Researcher: An arginine stands out at one end of a largely helical site on our target, the ribonuclease P/MRP protein subunit POP5 from Saprolegniaceae.

The target is: MVRFKNRYFVVEIASARNKKLSALTPRDIQNLVLSSIANNFGDVGLGLMMQSLQVVYYNATTRLAVVRGSRDYATCIQACLTFITEAQHQDIKCETLQICGSSRTCKDSLLTLSNRQIVAGKLNPTIRTEIIQDIESKDL

The starting nanobody is: QVQLVESGGGLVQPGRSLRLSCAASGYSLSYFDMAWYRQAPGKQRELVASIYTDGSTKYADSVKGRFTISRDNGKNTVYLQMNSLKPEDTAVYYCNVAAGAYWGQGTQVTVSS

Predicted structure:
């Protein structure tokens, strides 16, 4: 059977004022994405796109999230992610770093991007094992 | 365009009640966790109450037992029943999705003798 045609959007969520967004949860991010879709495509577009849309990963330390959605709406989803500019009284920026066609490719991307933050000195190397375990344990 | 419109504010005496309404046009609120926020002059906007898609609720400690959040999906409306109002409840009240996006103008609540 052909797999359902999903895309995994690897997204960096950053505060415009460099404030930590530790209060956000995957459920909060899901509400932001759905709100952006509703704002830009109305109730009909929301109904079509939300059926397969789920935030399946978020780590506040790395600021990386994964949105899983339909390939059929990938361009629309990506645009709506860009239009998310505020959460919980903070200006934020959502940048899609990579779009993956499979959960395995998505995990590889998360591992690579998280390690890049450590190598760049943005994160303490002592948390590397914890981040790897966090990513590997997820069912994307 | 999505619009959230807050209403029902006003000037009331301490101990009285108000019911705020939040209505949407353009999309169904039933898909979202919804919340009421408030902002007093010179202070940051704070979460007051949340209602989740499964019907469960959460409240800030300062309003527990006095305020009740509810929703009517048939009317596409979220409510905040505010009882036993105190001067400290004076603020502009905003309705939003739980994560806070696309803020409206809010509705002013003033509690004063």
């Amino acid at each position: 059977m052909v797999r359902f045609k999903n895309r995994y959007f690897v997204v960096e969520i950053a505060s415009a004022r460099n404030k930590k967004l530790s209060a956000l949860t995957p459920r909060d991010i899901q509400n932001l994405v759905l709100s952006s879709i509703a704002n830009n495509f109305g109730d009909v577009g929301l109904g079509l796109m939300m059926q397969s849309l789920q935030v399946v990963y978020y780590n506040a330390t790395t600021r990386l999230a994964v949105v899983r959605g339909s390939r059929d709406y990938a361009t629309c989803i990506q645009a709506c992610l860009t239009f998310i500019t505020e959460a919980q009284h903070q200006d934020i920026k959502c940048e899609t770093l990579q779009i993956c066609g499979s959960s395995r490719t998505c995990k590889d991307s998360l591992l690579t991007l998280s390690n890049r933050q450590i190598v760049a000195g943005k994160l303490n190397p002592t948390i590397r094992t914890e981040i790897i375990q966090d990513i590997e344990s997820k069912d994307l | 365009q999505v619009q959230l419109v807050e209403s029902g504010g006003g000037l009331v005496q301490p101990g009285r009640s108000l019911r705020l309404s939040c209505a949407a046009s353009g999309y169904s609120l039933s898909y979202f966790d919804m919340a009421w926020y408030r902002q007093a002059p010179g202070k940051q906007r704070e979460l007051v109450a949340s209602i989740y898609t499964d019907g469960s609720t959460k409240y800030a400690d300062s309003v527990k037992g006095r305020f009740t959040i509810s929703r009517d999906n048939g009317k596409n409306t979220v409510y905040l029943q505010m009882n036993s109002l105190k001067p400290e409840d004076t603020a502009v009240y905003y309705c939003n999705v739980a994560a806070g996006a696309y803020w409206g103008q809010g509705t002013q609540v003033t509690v004063s003798s």

With each chain numbered sequentially, not by an antibody scheme, how do they meet?

Modeller: All the structures and binding changes here are predictions, not measurements. That arginine, target R27, forms a salt bridge with binder D33 in CDR1 and a hydrogen bond with T53 in CDR2. Binder F32 rests against target L34, S35 and L46, while CDR3 reaches both the helix and the loop around target Q88.

Researcher: Would the binder variant Y31L+G100N+A101Q+Y102R be preferred over the start, our initial reference?

Modeller: No, the reference is predicted to bind better. There, binder Y31 lies against target L46 and M50, and binder Y102 against target S35 and N39. Losing both rings may hurt, but the variant has no reliable pose, and no substitution can be singled out.

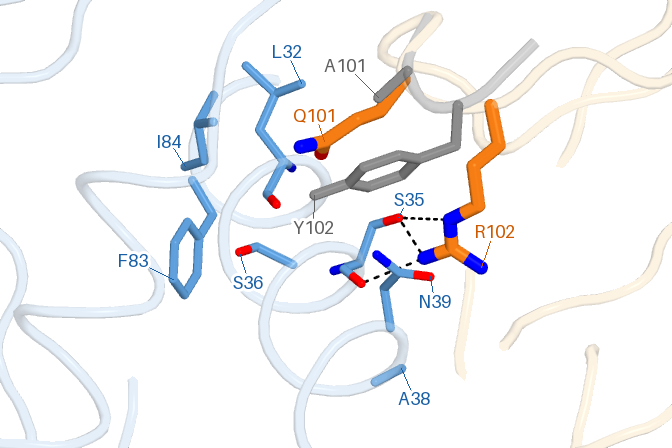
Y102R and A101Q near target L32, S35 and N39, with old side chains gray, new ones orange and target residues blue. In every panel, a dashed line is a polar contact in that particular model; a bond that most other predictions lack is treated as absent in the text.

Researcher: Is F32T+G100E an improvement?

Modeller: No, it's a predicted step backward. Threonine offers the target's leucines less hydrophobic surface than F32, and glutamate puts a negative charge where binder G100 skims target E86. Either could matter, though the variant's placement is uncertain.

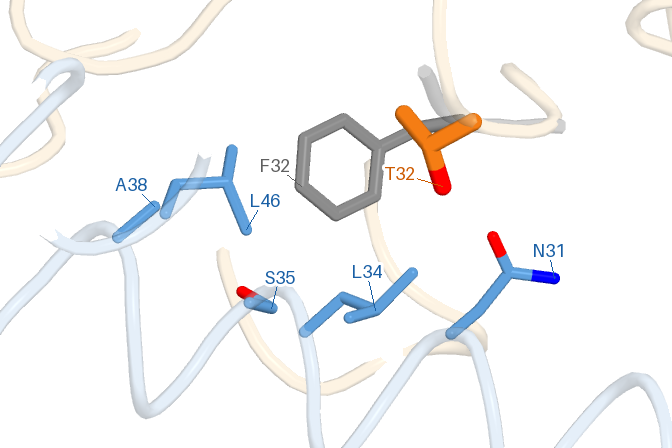
F32T, overlaid on the earlier pose, near target L34, S35 and L46.

Researcher: How would you describe the impact of Y102I?

Modeller: Negative, by the prediction. The CDR3 tyrosine lies along target S35 and N39, and with isoleucine no dependable pose emerges. A short, branched side chain probably cannot cover that stretch of helix as the tyrosine does.

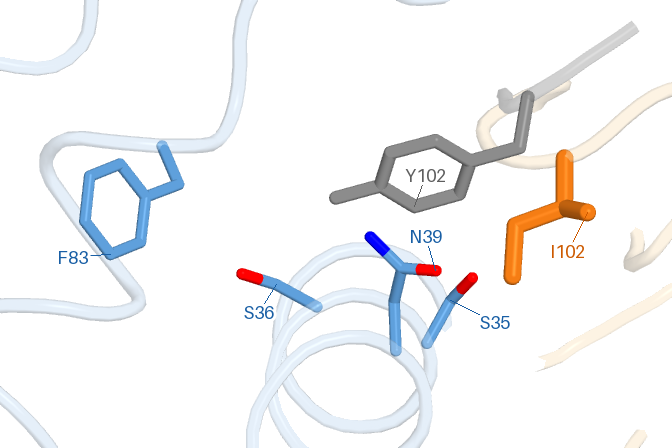
Y102I beside target S35, S36, N39 and F83.

Researcher: Would S28T+Y52D be preferred over the reference?

Modeller: Yes, it is predicted to bind better and becomes the reference. Binder T28 keeps the backbone hydrogen bond to target D43 and adds one from its side chain, although binder G26 and Y27 lose their hold on that aspartate. In CDR2, D52 only grazes target R27, as the tyrosine did. The new bond or the complementary charge could be responsible.

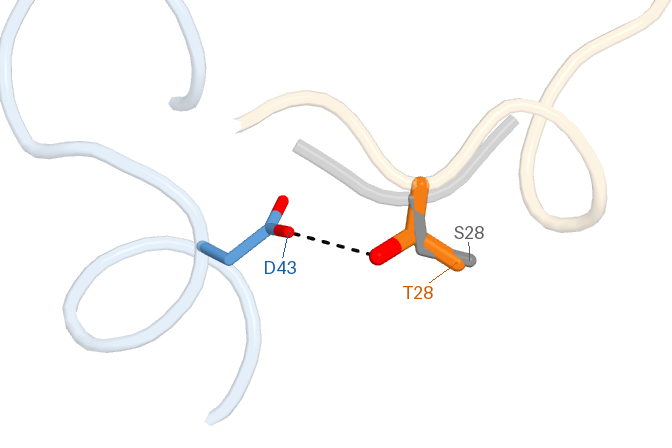
S28T beside target D43.

Researcher: Is Y27E+D33E+D52N+Y102F an improvement?

Modeller: No, it's a large predicted step backward. It lengthens binder D33, which pairs with target R27 and hydrogen-bonds to target N31, and removes binder Y27 from target S35 and A38. Keeping a charge need not preserve its geometry, but without a trustworthy pose the cause stays open.

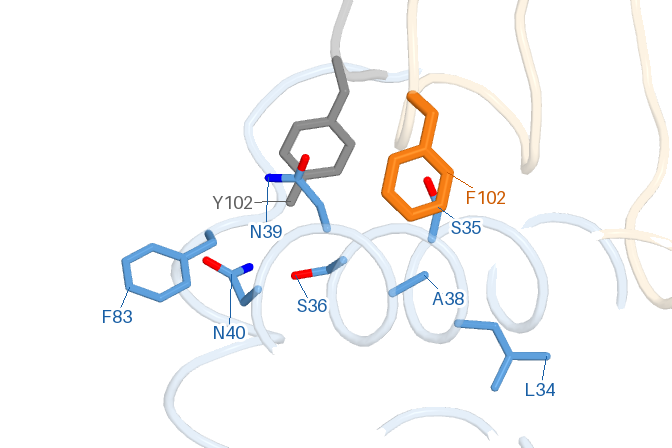
Y102F, overlaid on the earlier pose, near target S35, S36 and N39.

Researcher: What is the impact of V97L?

Modeller: Positive in the prediction, so it is carried forward. The CDR3 valine hardly reaches target S35, whereas the longer leucine settles against it, which plausibly explains the gain. Binder A98 also meets target N31. In exchange, binder A99 loses packing against target D28 and L32, while binder D33 loses a hydrogen bond to target N31 and nears the like-charged target D28.

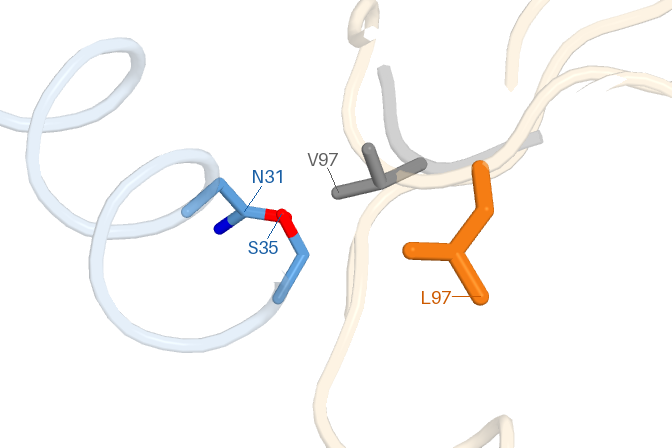
V97L beside target N31 and S35.

Researcher: Would T53V+A99F be preferred?

Modeller: No, the reference is expected to bind far better. Valine lacks the hydroxyl that binder T53 offers target R27. Binder A99 pairs backbone to backbone with target Q88, an approach that a bulky ring might obstruct. Both are inferences, since the variant cannot be placed reliably.

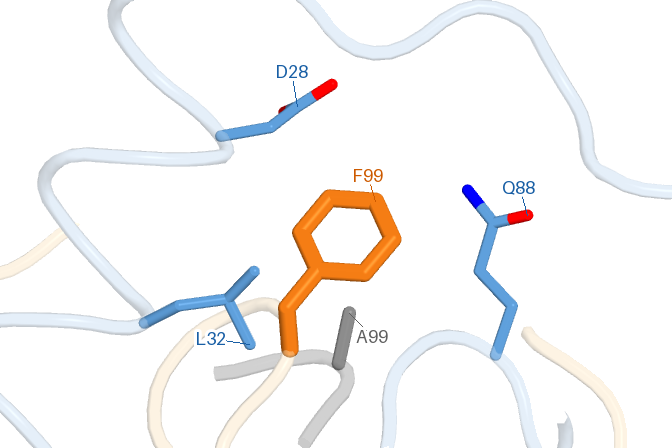
A99F near target D28, L32 and Q88.

Researcher: Does F32Y+T53N+A98T+Y102F improve on the reference?

Modeller: No, predicted binding falls sharply. All four original residues touch the target: F32 at the L34, A38 and L46 patch, T53 at R27, A98 at N31, and Y102 at S35 and N39. No convincing pose remains to show which disturbance matters.

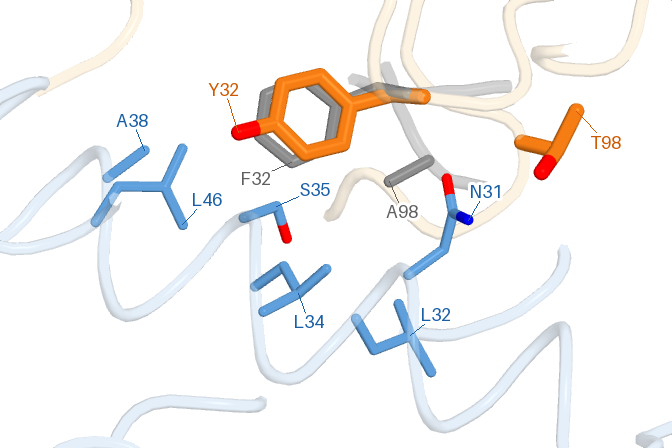
F32Y and A98T, overlaid on the earlier pose, near target N31, L34 and L46.

Researcher: How would you describe the impact of A98G?

Modeller: Most likely negative, as modelled. The alanine sits against target N31, while glycine only brushes target N31 and L32. Binder D33 regains its hydrogen bond to that asparagine, but in this setting that apparently doesn't repay the lost packing or added flexibility.

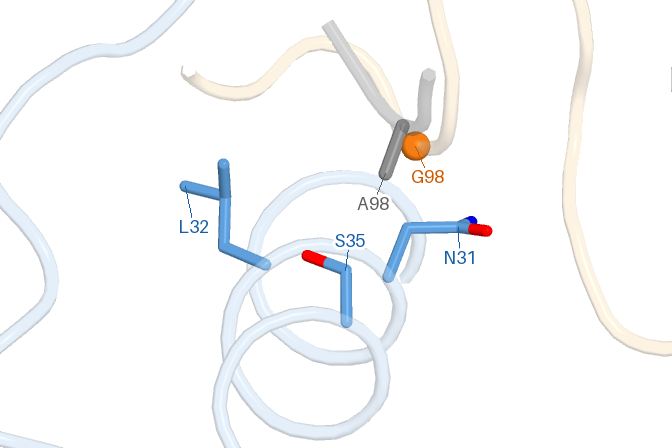
A98G beside target N31, L32 and S35.

Researcher: Would T28F+F32Y+A99Y+Y102I be preferred?

Modeller: No, the prediction strongly favors the reference. Binder T28 loses the hydroxyl that bonds to target D43, positions 32 and 99 grow at the interface, and Y102I is already unfavorable alone. The variant's pose is too uncertain to divide the blame.

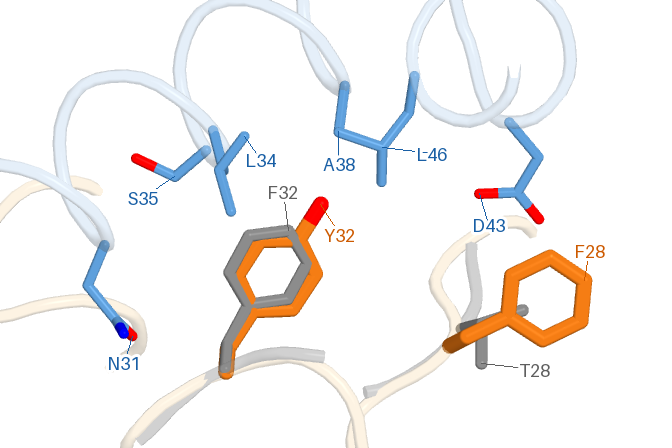
F32Y and T28F, overlaid on the earlier pose, near target L34, D43 and L46.

Researcher: Is F32I an improvement?

Modeller: No, it's a large step backward in computed binding. Phenylalanine spans target L34, S35, A38 and L46, whereas isoleucine merely skims target N31 and S35. Binder A98 also loses its packing. Binder D33 recovers a hydrogen bond and A99 meets target L32 again, but uncovering the hydrophobic patch probably outweighs that.

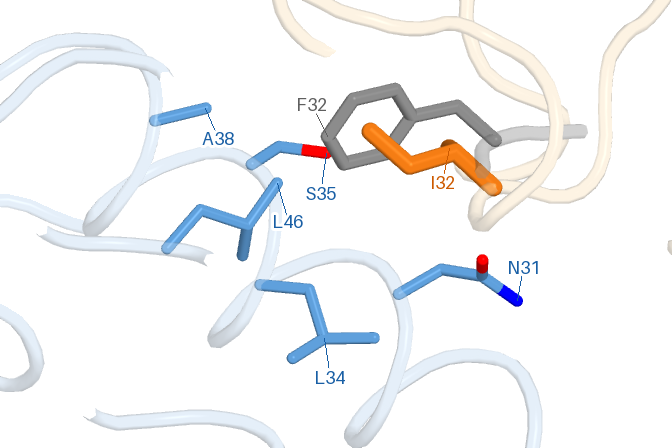
F32I near target L34, S35, A38 and L46.

Researcher: What impact does Y27S+T28S+F32I+A98G have?

Modeller: Strongly positive in the prediction, making this the new reference. Binder Y27 scarcely touched the target, but the smaller S27 nestles against target A38 and G42 and hydrogen-bonds to target D43, which also bonds to the backbone of binder S28. Binder I32 now rests on target L34, and G98 lightly touches the helix. Binder A101 gains target E86, while binder D33 regains its bond to target N31 and escapes target D28.

F32I and A98G each hurt alone, so context matters. Perhaps the smaller residues together let the loops seat differently, but this round isolates none of them.

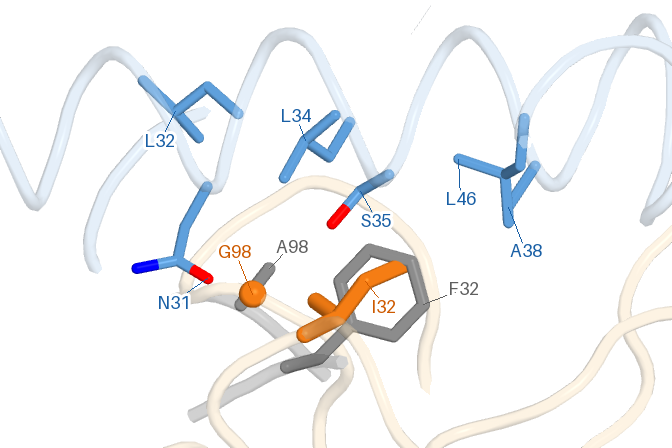
F32I and A98G near target N31, L32, L34 and S35.

Researcher: Would S28R+I32T+D33S+G100V be preferred?

Modeller: No, the reference is predicted to bind far better. Serine cannot make the salt bridge from binder D33 to target R27, and threonine is a more polar partner for target L34. Positions 28 and 100 also gain bulk near the target. With no reliable pose, these remain possible causes.

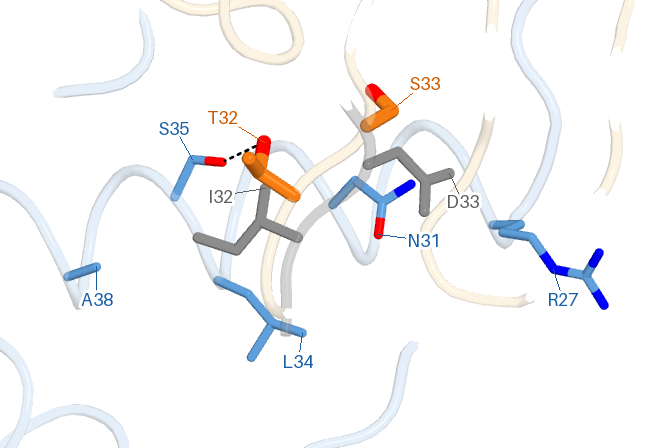
D33S and I32T near target R27, N31 and L34.

Researcher: Is S27Y+S28N+I32V+L97I an improvement?

Modeller: No, it's a major predicted setback. Both binder serines beside target D43 grow, I32 shortens beside target L34, and L97 changes its branching beside target S35. The fit may depend on those exact shapes, though the variant cannot be placed well enough to tell.

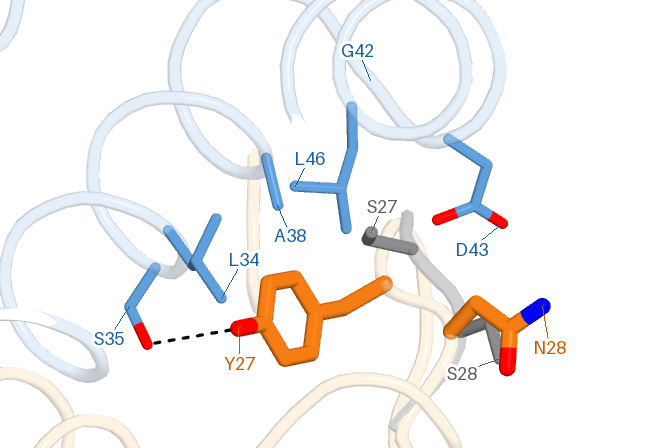
S27Y and S28N near target A38, G42 and D43.

Researcher: How would you describe the impact of L97A+G98A+A101F+Y102F?

Modeller: Strongly negative, as modelled. Binder F101 trades the alanine's contact with target E86 for target L32, S35, S36, N39 and I84. Binder A98 meets target N31, and F102 keeps target S35 and N39. However, A97 no longer holds target S35, binder V2 leaves target A38 and N39, and binder S27 leaves target A38. The new ring may gain its contacts at the expense of the overall seating.

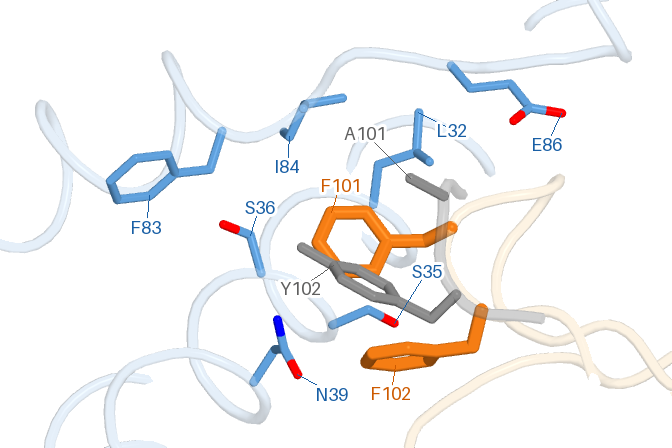
A101F and Y102F near target L32, S35, N39 and I84.

Researcher: Would L97R be preferred over the reference?

Modeller: No, the reference is expected to bind much better. Leucine sits against target S35, while arginine only grazes target S35 and A38, and binder S27 loses its packing on that alanine. A long, charged side chain probably suits this uncharged spot poorly.

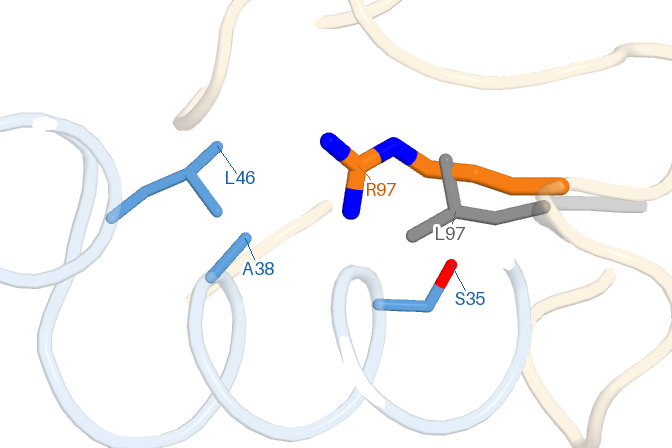
L97R near target S35, A38 and L46.

Researcher: Is S30R an improvement?

Modeller: No, predicted binding is on par, and the reference stays. Neither serine nor arginine makes a lasting target contact from this CDR1 position, which probably explains the indifference.

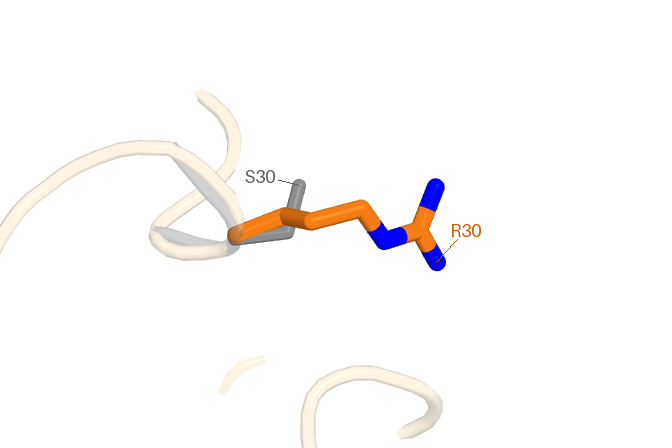
S30R, with no target residue close enough to be drawn.

Researcher: Which design comes out best overall?

Modeller: The one carrying Y27S+F32I+Y52D+V97L+A98G, with position 28 back to serine. It is predicted to bind far better than the start, with a confidently modelled interface.

Its sequence is: QVQLVESGGGLVQPGRSLRLSCAASGSSLSYIDMAWYRQAPGKQRELVASIDTDGSTKYADSVKGRFTISRDNGKNTVYLQMNSLKPEDTAVYYCNLGAGAYWGQGTQVTVSS

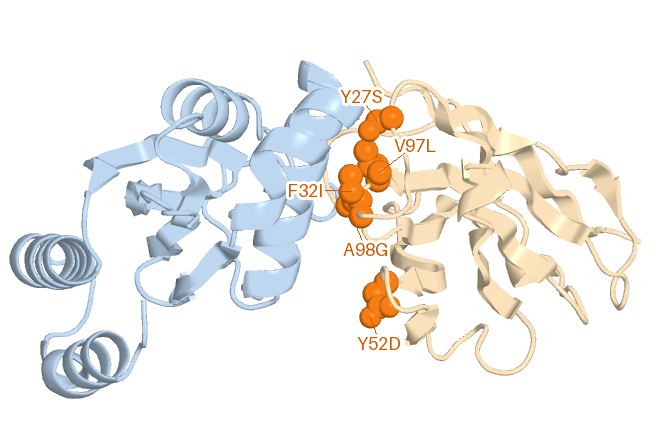
The whole final complex, with the target pale blue, the binder pale orange and side chains that differ from the start as orange spheres.

Researcher: What does this target want from a binder?

Modeller: The predictions favor acidic and hydroxyl-bearing partners around target R27. Binder D33 supplies the salt bridge and also bonds to target N31, T53 adds a hydrogen bond, and D52 lies against the arginine. At target D43, they favor small polar residues, binder S27 and S28. None of these positions is varied alone, so those preferences are tentative.

Along the helix, they favor binder L97 against target S35, Y102 across target S35, S36 and N39, and a hydrophobic residue at binder position 32 against target L34. Phenylalanine serves there in the earlier setting, while isoleucine is favored only in the combination with S27, S28 and G98. The target's loop is held by the backbone of binder A99 at Q88, by binder A101 and framework W103 at E86, and by framework R45 and W103 at H89.

The predictions argue against arginine at binder position 97, isoleucine at 102, and F32I or A98G alone. Less directly, they disfavor threonine at 32, replacing D33, and aromatic bulk at 99 or 101. Above all, they favor judging substitutions together, since one that loses alone can belong to the best combination.